The target is the signal recognition particle 19 kDa protein from an archaeon of the TACK group. Its site spans several strands, parts of helices and a long loop, mixing hydrophobic side chains, exposed backbone and positive charges.

Target sequence: MRKQDKVIIWPIYFDQSKTRKDGRRVSKSLSVQHPKIEEVTMAVQKLGLKHEVTPEVGYPKTPWLKTGMILVEKEGSKEQVIRKIAGKLSKVRSETPKEKPKKSKK

The starting design, a helical minibinder of 94 residues: GLSVKEIKELFENLSREQLEELLRYFYENEEEFERAYGKLYGGPNDPDAIEHFRDSVKYADELERLVKAGASKKERYRATYALRNAYILLALRQ

Modelled complex:
Amino acid sequence: MRKQDKVIIWPIYFDQSKTRKDGRRVSKSLSVQHPKIEEVTMAVQKLGLKHEVTPEVGYPKTPWLKTGMILVEKEGSKEQVIRKIAGKLSKVRSETPKEKPKKSKK
Amino acid sequence: GLSVKEIKELFENLSREQLEELLRYFYENEEEFERAYGKLYGGPNDPDAIEHFRDSVKYADELERLVKAGASKKERYRATYALRNAYILLALRQ
């Protein structure tokens, strides 16, 4: 039968706006604001890791928020996989066009 | 069992009887669900595996109380989604 050597990765692991108690698993400096499953998936693809995306599922503390999740090949420890994804995620985010902030208020 | 796609479809149009059946199966097979969380989280002793499985049990308990109280689908929505997620993880443990 097919083996399962993948570990679950939630987008909230990389969410700069969340506390570690909320679910963030990397430092804020390695995080991005409001990461989306598509961005996390792209980061995983850039790492060349086997993966399987499950859309429309939610982080267990807030299961109705359908962020999606991704099963990722466990290359080394789960923590090593998480840190590698975080590293690529910042590059993925920088490749996405942004609307310029406008308001300046004093 | 059911595939992830079949589970998603099942939960879109649940009757009350089906929901009660899914709750009963969840409680009767808690060890199997717990193992699925452990496997998908990288080990049975992973703190998140333990916490998140316990969260699924808490939501199942809430769902059971809501169903017995005659709660609407809107009132049950969040707890129903937790049960749905548990079944999806069970399907994914392969």

Nothing here is measured in a laboratory: all structures and effects on binding are model predictions. Each candidate is built on the best design so far, and substitutions always refer to the binder.

Is L40M+Y81W+A82L+N85S a predicted improvement or regression over the start? Binder L40 and N85 hydrogen-bond to the target backbone at I8 and G58, Y81 rests against target P63, W64 and K66, and A82 against P63.

A large regression. The model cannot place this candidate reliably, so there are no new contacts to interpret and no single substitution to blame.

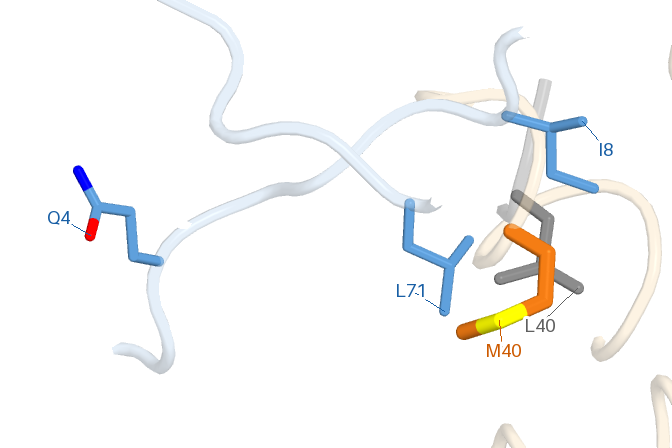
L40M is shown beside target Q4, I8 and L71, with the old side chain gray, the new one orange and target residues blue. Dashes in these pictures mark polar contacts in a single prediction; a bond that most other predictions lack is treated as absent in the text.

Is K8E+K39E+L89R+L92A likely to make the binder stickier? Binder K8 hydrogen-bonds to the backbone of target P55, K39 grazes target K6, L89 grazes target I8 and M69, and L92 leans on target L71.

No, it is predicted to be far less sticky, and its position on the target is uncertain. Placing a charge near hydrophobic residues while trimming a nearby leucine may contribute.

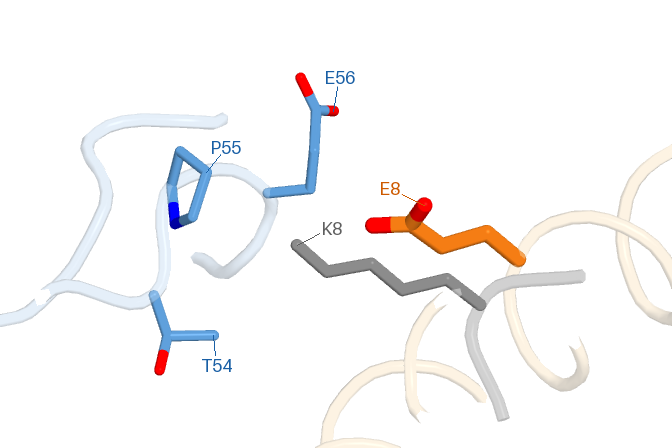
K8E is shown with target T54, P55 and E56.

Does L92F, which enlarges the helix 4 leucine lying against target L71, give tighter modelled binding?

No, much weaker. The phenylalanine reaches target E52, T54, M69 and L71, and new hydrogen bonds appear elsewhere. These added contacts do not explain the loss, a reminder that touching more of the target need not mean fitting it better.

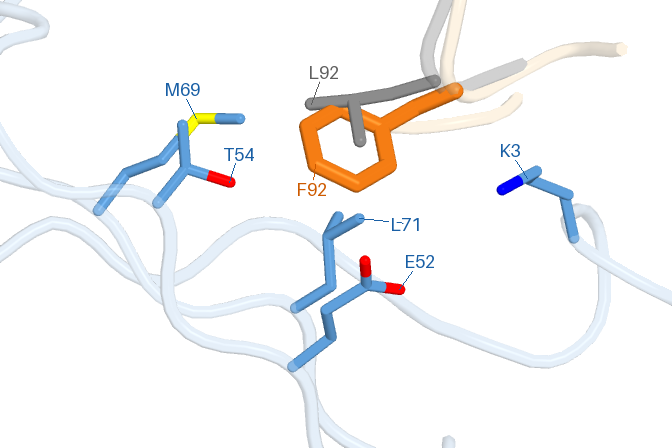
L92F is shown with target E52, T54, M69 and L71.

Suppose I am considering E30R, at a helix 2 position with no lasting target contact. Should I expect better or worse binding?

Better: predicted binding improves, and E30R is carried forward. The arginine makes no lasting contact either, but binder D46 gains a salt bridge to target K78. The benefit is presumably indirect, perhaps through a shift in how the binder sits.

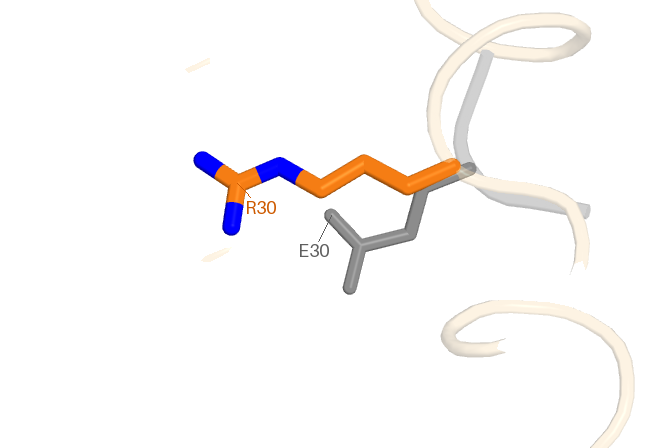
E30R is shown with no target residue near enough to draw.

Is L40V+R84N a step forward or back? Binder L40, in helix 2, pairs its backbone with that of target I8, while R84, in helix 4, hydrogen-bonds to the backbone of target E56.

A large step back in predicted binding. V40 keeps the backbone bond and nestles against I8, but N84 loses touch with the target. Asparagine may be too short, and beta-branched valine may suit the helix poorly; the two effects cannot be separated here.

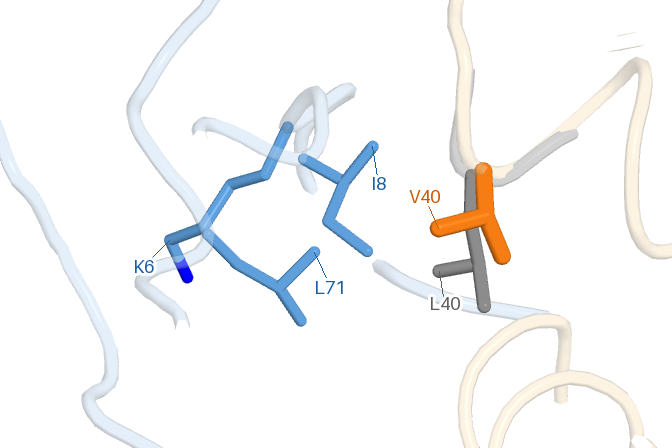
L40V is shown with target K6, I8 and L71.

Would L40F+L89F make the binder stickier? It replaces the leucine paired with the backbone of target I8 and the one brushing target I8 and M69.

No, the prediction is far less sticky. The backbone bond survives, F40 meets target I8 and L71, and F89 meets I8, W10 and M69. However, binder D46 loses its salt bridge and L92 leaves target L71, suggesting that the larger rings displace their neighbors.

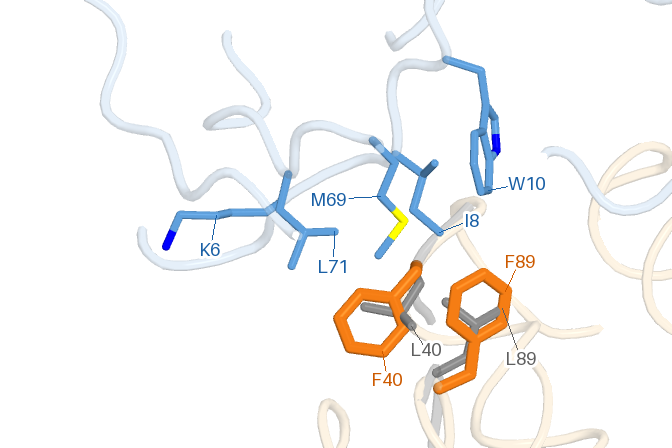
L40F+L89F is shown with target I8, W10, M69 and L71.

Does E51K+L89S bind more tightly than the best design so far? Binder E51, in helix 3, forms a salt bridge with target K61, and L89 lightly touches target I8 and M69.

No, it is modelled to bind much less tightly, with no dependable bound arrangement. Lysine could repel K61, and serine could weaken hydrophobic packing around helix 4.

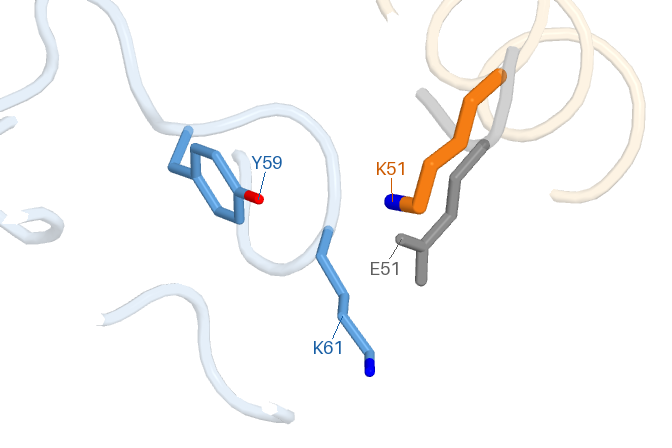
E51K is shown with target Y59 and K61.

If I order G42I, replacing a loop glycine that skims target V7 and K74, should I expect better or worse binding?

Much worse, by prediction. The isoleucine presses against target K78, which loses its salt bridge to binder D46. Glycine allows tight turns and takes little room, so a branched side chain may distort or crowd this loop.

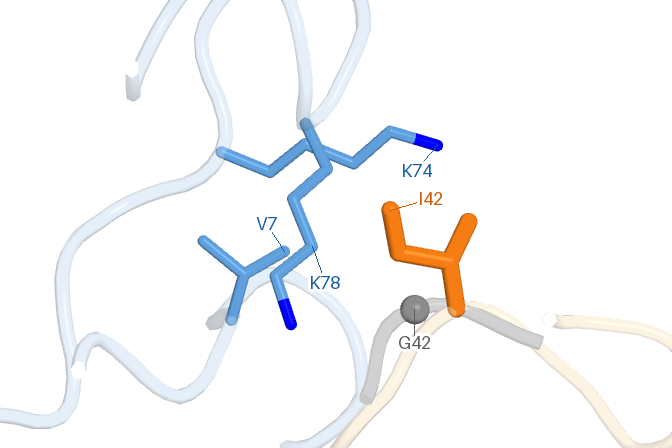
G42I is shown with target V7, K74 and K78.

Is D48H+R84N an improvement or a regression? Binder D48, in helix 3, hydrogen-bonds to target Y13 and pairs with the charge of target R25, while R84 reaches the backbone of target E56.

A large predicted regression, without a trustworthy model of the complex. Removing an acid beside R25 is a plausible cost, though R84N could also be responsible.

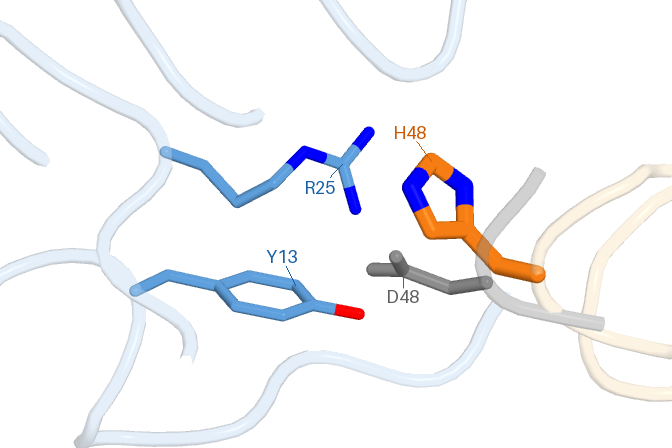
D48H is shown with target Y13 and R25.

Is L40F+G42I+D46P+I88L likely to strengthen the binder's hold? Binder L40 bonds to the backbone of target I8, G42 skims target V7 and K74, D46 bridges to target K78, and I88 sits against target V57.

No, the computed hold is far weaker, and no reliable placement emerges. G42I is already unfavorable alone, and proline cannot supply the charge of D46.

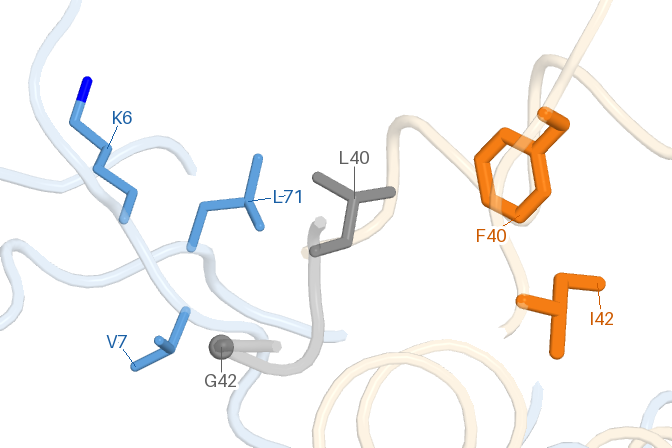
L40F and G42I are shown near target K6, V7 and L71, with the candidate laid onto the earlier design's pose.

Does E51Y+Y59V+R78A+Y81I tighten binding? All four binder positions face the long target loop: E51 pairs with K61, binder Y59 bonds to the K61 backbone and covers P63 and W64, R78 lies against W64, and Y81 contacts P63, W64 and K66.

No, predicted binding is much looser. Y51 and V59 make no lasting contacts, although A78 still touches target W64 and I81 touches P63 and K66. Thinner coverage of the loop probably contributes.

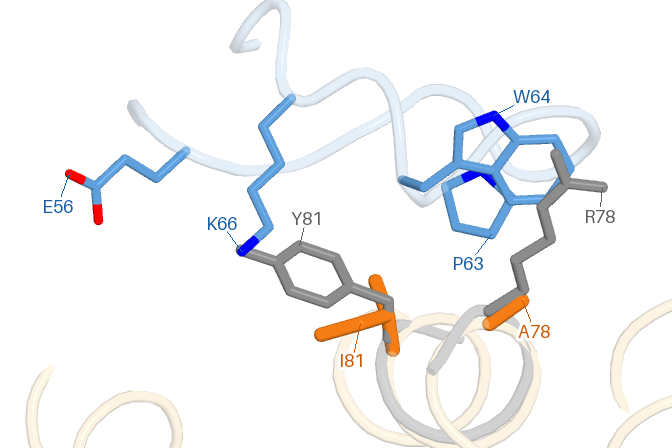
Y81I and R78A are shown with target E56, P63, W64 and K66.

Would K58R+Y81D be a better or worse candidate to order? Binder K58, in helix 3, has no stable target contact, while Y81, in helix 4, lies against target P63, W64 and K66 and hydrogen-bonds to that lysine.

Better: computed binding improves, and both substitutions are kept. D81 still touches P63 and W64 and forms a salt bridge with K66, while R58 remains unengaged. The charge pairing is a plausible reason, but neither substitution is tested alone.

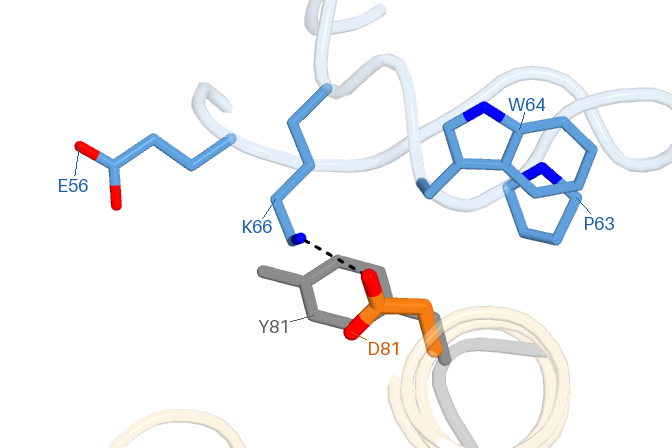
Y81D is shown with target E56, P63, W64 and K66.

Is E51K+H52F+Y77R+N85I an advance or a setback? Binder E51 pairs with target K61, H52 hydrogen-bonds to target Y59 and lies against it and P60, Y77 rests on target W64, and N85 bonds to the backbone of target G58.

A large predicted setback. K51 faces the like charge of K61, which also loses its bridge to binder D55. F52 and I85 keep their packing without the hydrogen bonds, and R77 hardly reaches W64. Repulsion and lost contacts may add up.

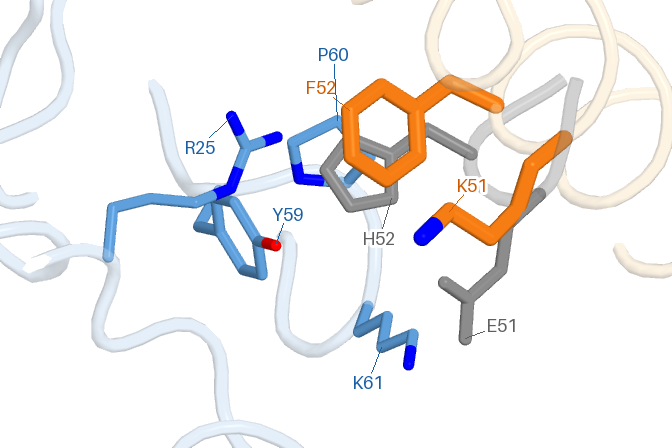
H52F and E51K are shown with target R25, Y59, P60 and K61.

Is K39E+D81F likely to be stickier? Binder K39 only brushes target K6, whereas D81 touches target P63 and W64 and bridges to K66.

No, it is expected to be less sticky. E39 still only brushes K6. F81 lies against P63, W64 and K66 without the salt bridge, a trade that may not pay for this ring, although K39E could share the cost.

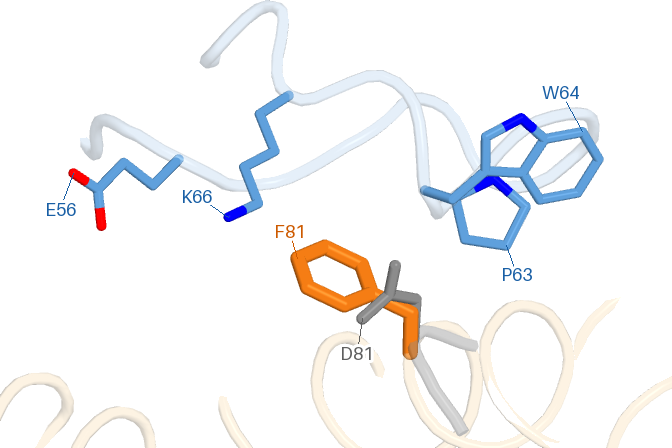
D81F is shown with target E56, P63, W64 and K66.

Does D55W+R78K+D81M+R93A bind more tightly? Binder D55 and D81 form salt bridges with target K61 and K66, R78 lies against target W64, and R93 has no lasting contact.

Yes, predicted binding is tighter, and all four are carried forward. W55 rests on K61, binder K78 stays against W64, M81 covers target P63, W64 and K66, and A93 remains unengaged. Binder D48 gains a bridge to target K78, while E51 loses its own to K61. Lysines have long nonpolar stems, so well-fitted packing may substitute for charge pairing, but no one substitution can take the credit.

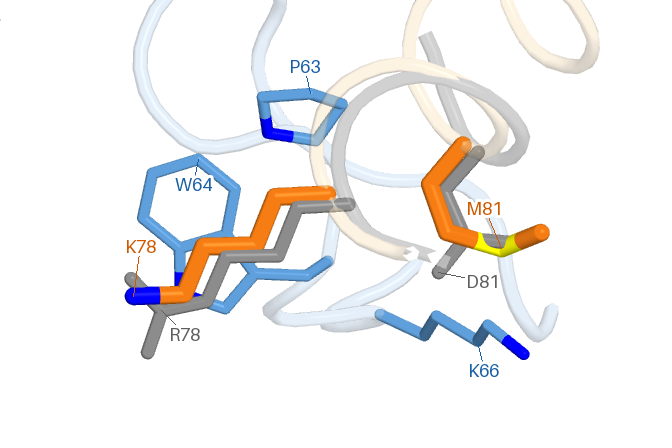
D81M and R78K are shown with target P63, W64 and K66.

Should I expect better or worse binding if I order K8M+Y41R+H52L+Y59D? These binder residues hydrogen-bond to target P55, W10, Y59 and K61, respectively. Y41 also rests on target I8, and binder Y59 covers target K61, P63 and W64.

Far worse, the model predicts. All those hydrogen bonds vanish. M8 and L52 still lie against the target, but R41 and D59 scarcely reach it. Losing the tyrosines, which combine broad rings with polar tips, is a likely contributor.

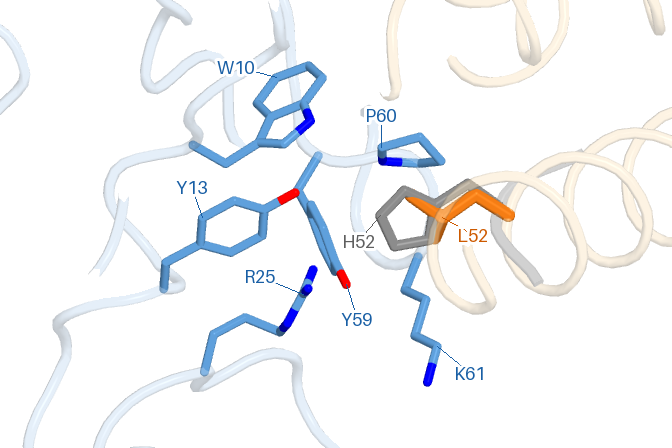
H52L is shown with target W10, Y13, R25, Y59, P60 and K61.

Is H52D an improvement or a regression? This helix 3 histidine hydrogen-bonds to target Y59 and sits against both it and P60.

Neither: predicted binding is about on par, and the best design so far keeps H52. The aspartate preserves the packing without the hydrogen bond, while binder D48 and N85 gain contact with target R25 and V57. That bond therefore seems dispensable here.

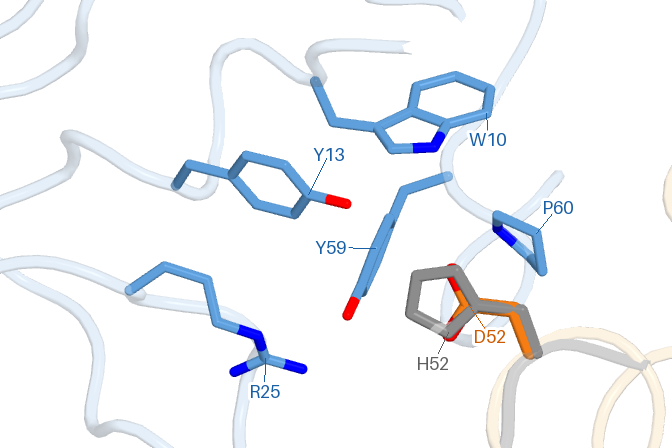
H52D is shown with target W10, Y13, R25, Y59 and P60.

Which design comes out best overall? It is E30R+D55W+K58R+R78K+Y81M+R93A, predicted to bind far better than the start, with a confidently modelled interface.

Its sequence: GLSVKEIKELFENLSREQLEELLRYFYENREEFERAYGKLYGGPNDPDAIEHFRWSVRYADELERLVKAGASKKERYKATMALRNAYILLALAQ

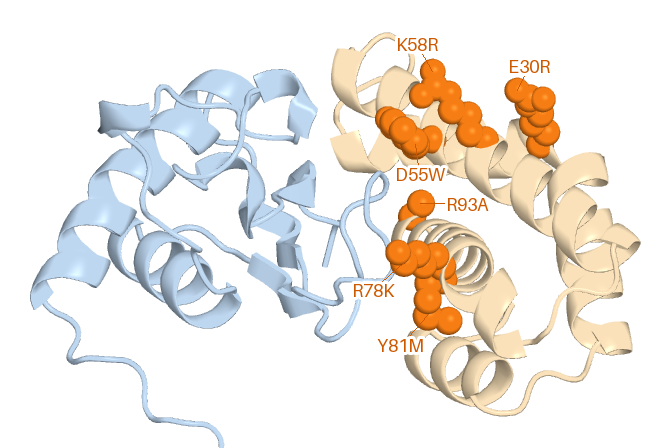
The whole final complex is shown with the target pale blue, the binder pale orange and side chains that differ from the start as orange spheres.

What does this target want from a binder? The predictions favor broad coverage of its loop at K61, P63, W64 and K66, supplied by the binder's aromatic W55, Y59 and Y77 together with K78, M81 and small A82. Both aspartate and methionine at binder position 81 appear in improved candidates, so either charge pairing or flexible packing may serve there.

Around that patch, the favored designs retain binder K8, R84 and N85 as hydrogen-bond donors to the target backbone, and acidic D46 and D48 facing target K78 and R25. Against the target's strands and adjoining loops, they keep medium-sized hydrophobic L40, I88 and L92, with Y41 bonding to target W10. Binder position 52 accepts histidine or aspartate.

The predictions disfavor isoleucine in place of binder G42 and phenylalanine at 92. With less certainty, because the evidence comes from combined substitutions, they also argue against large rings at binder positions 40 and 89, a positive charge at 51, shortening R84, and removing the tyrosines at 41 and 59.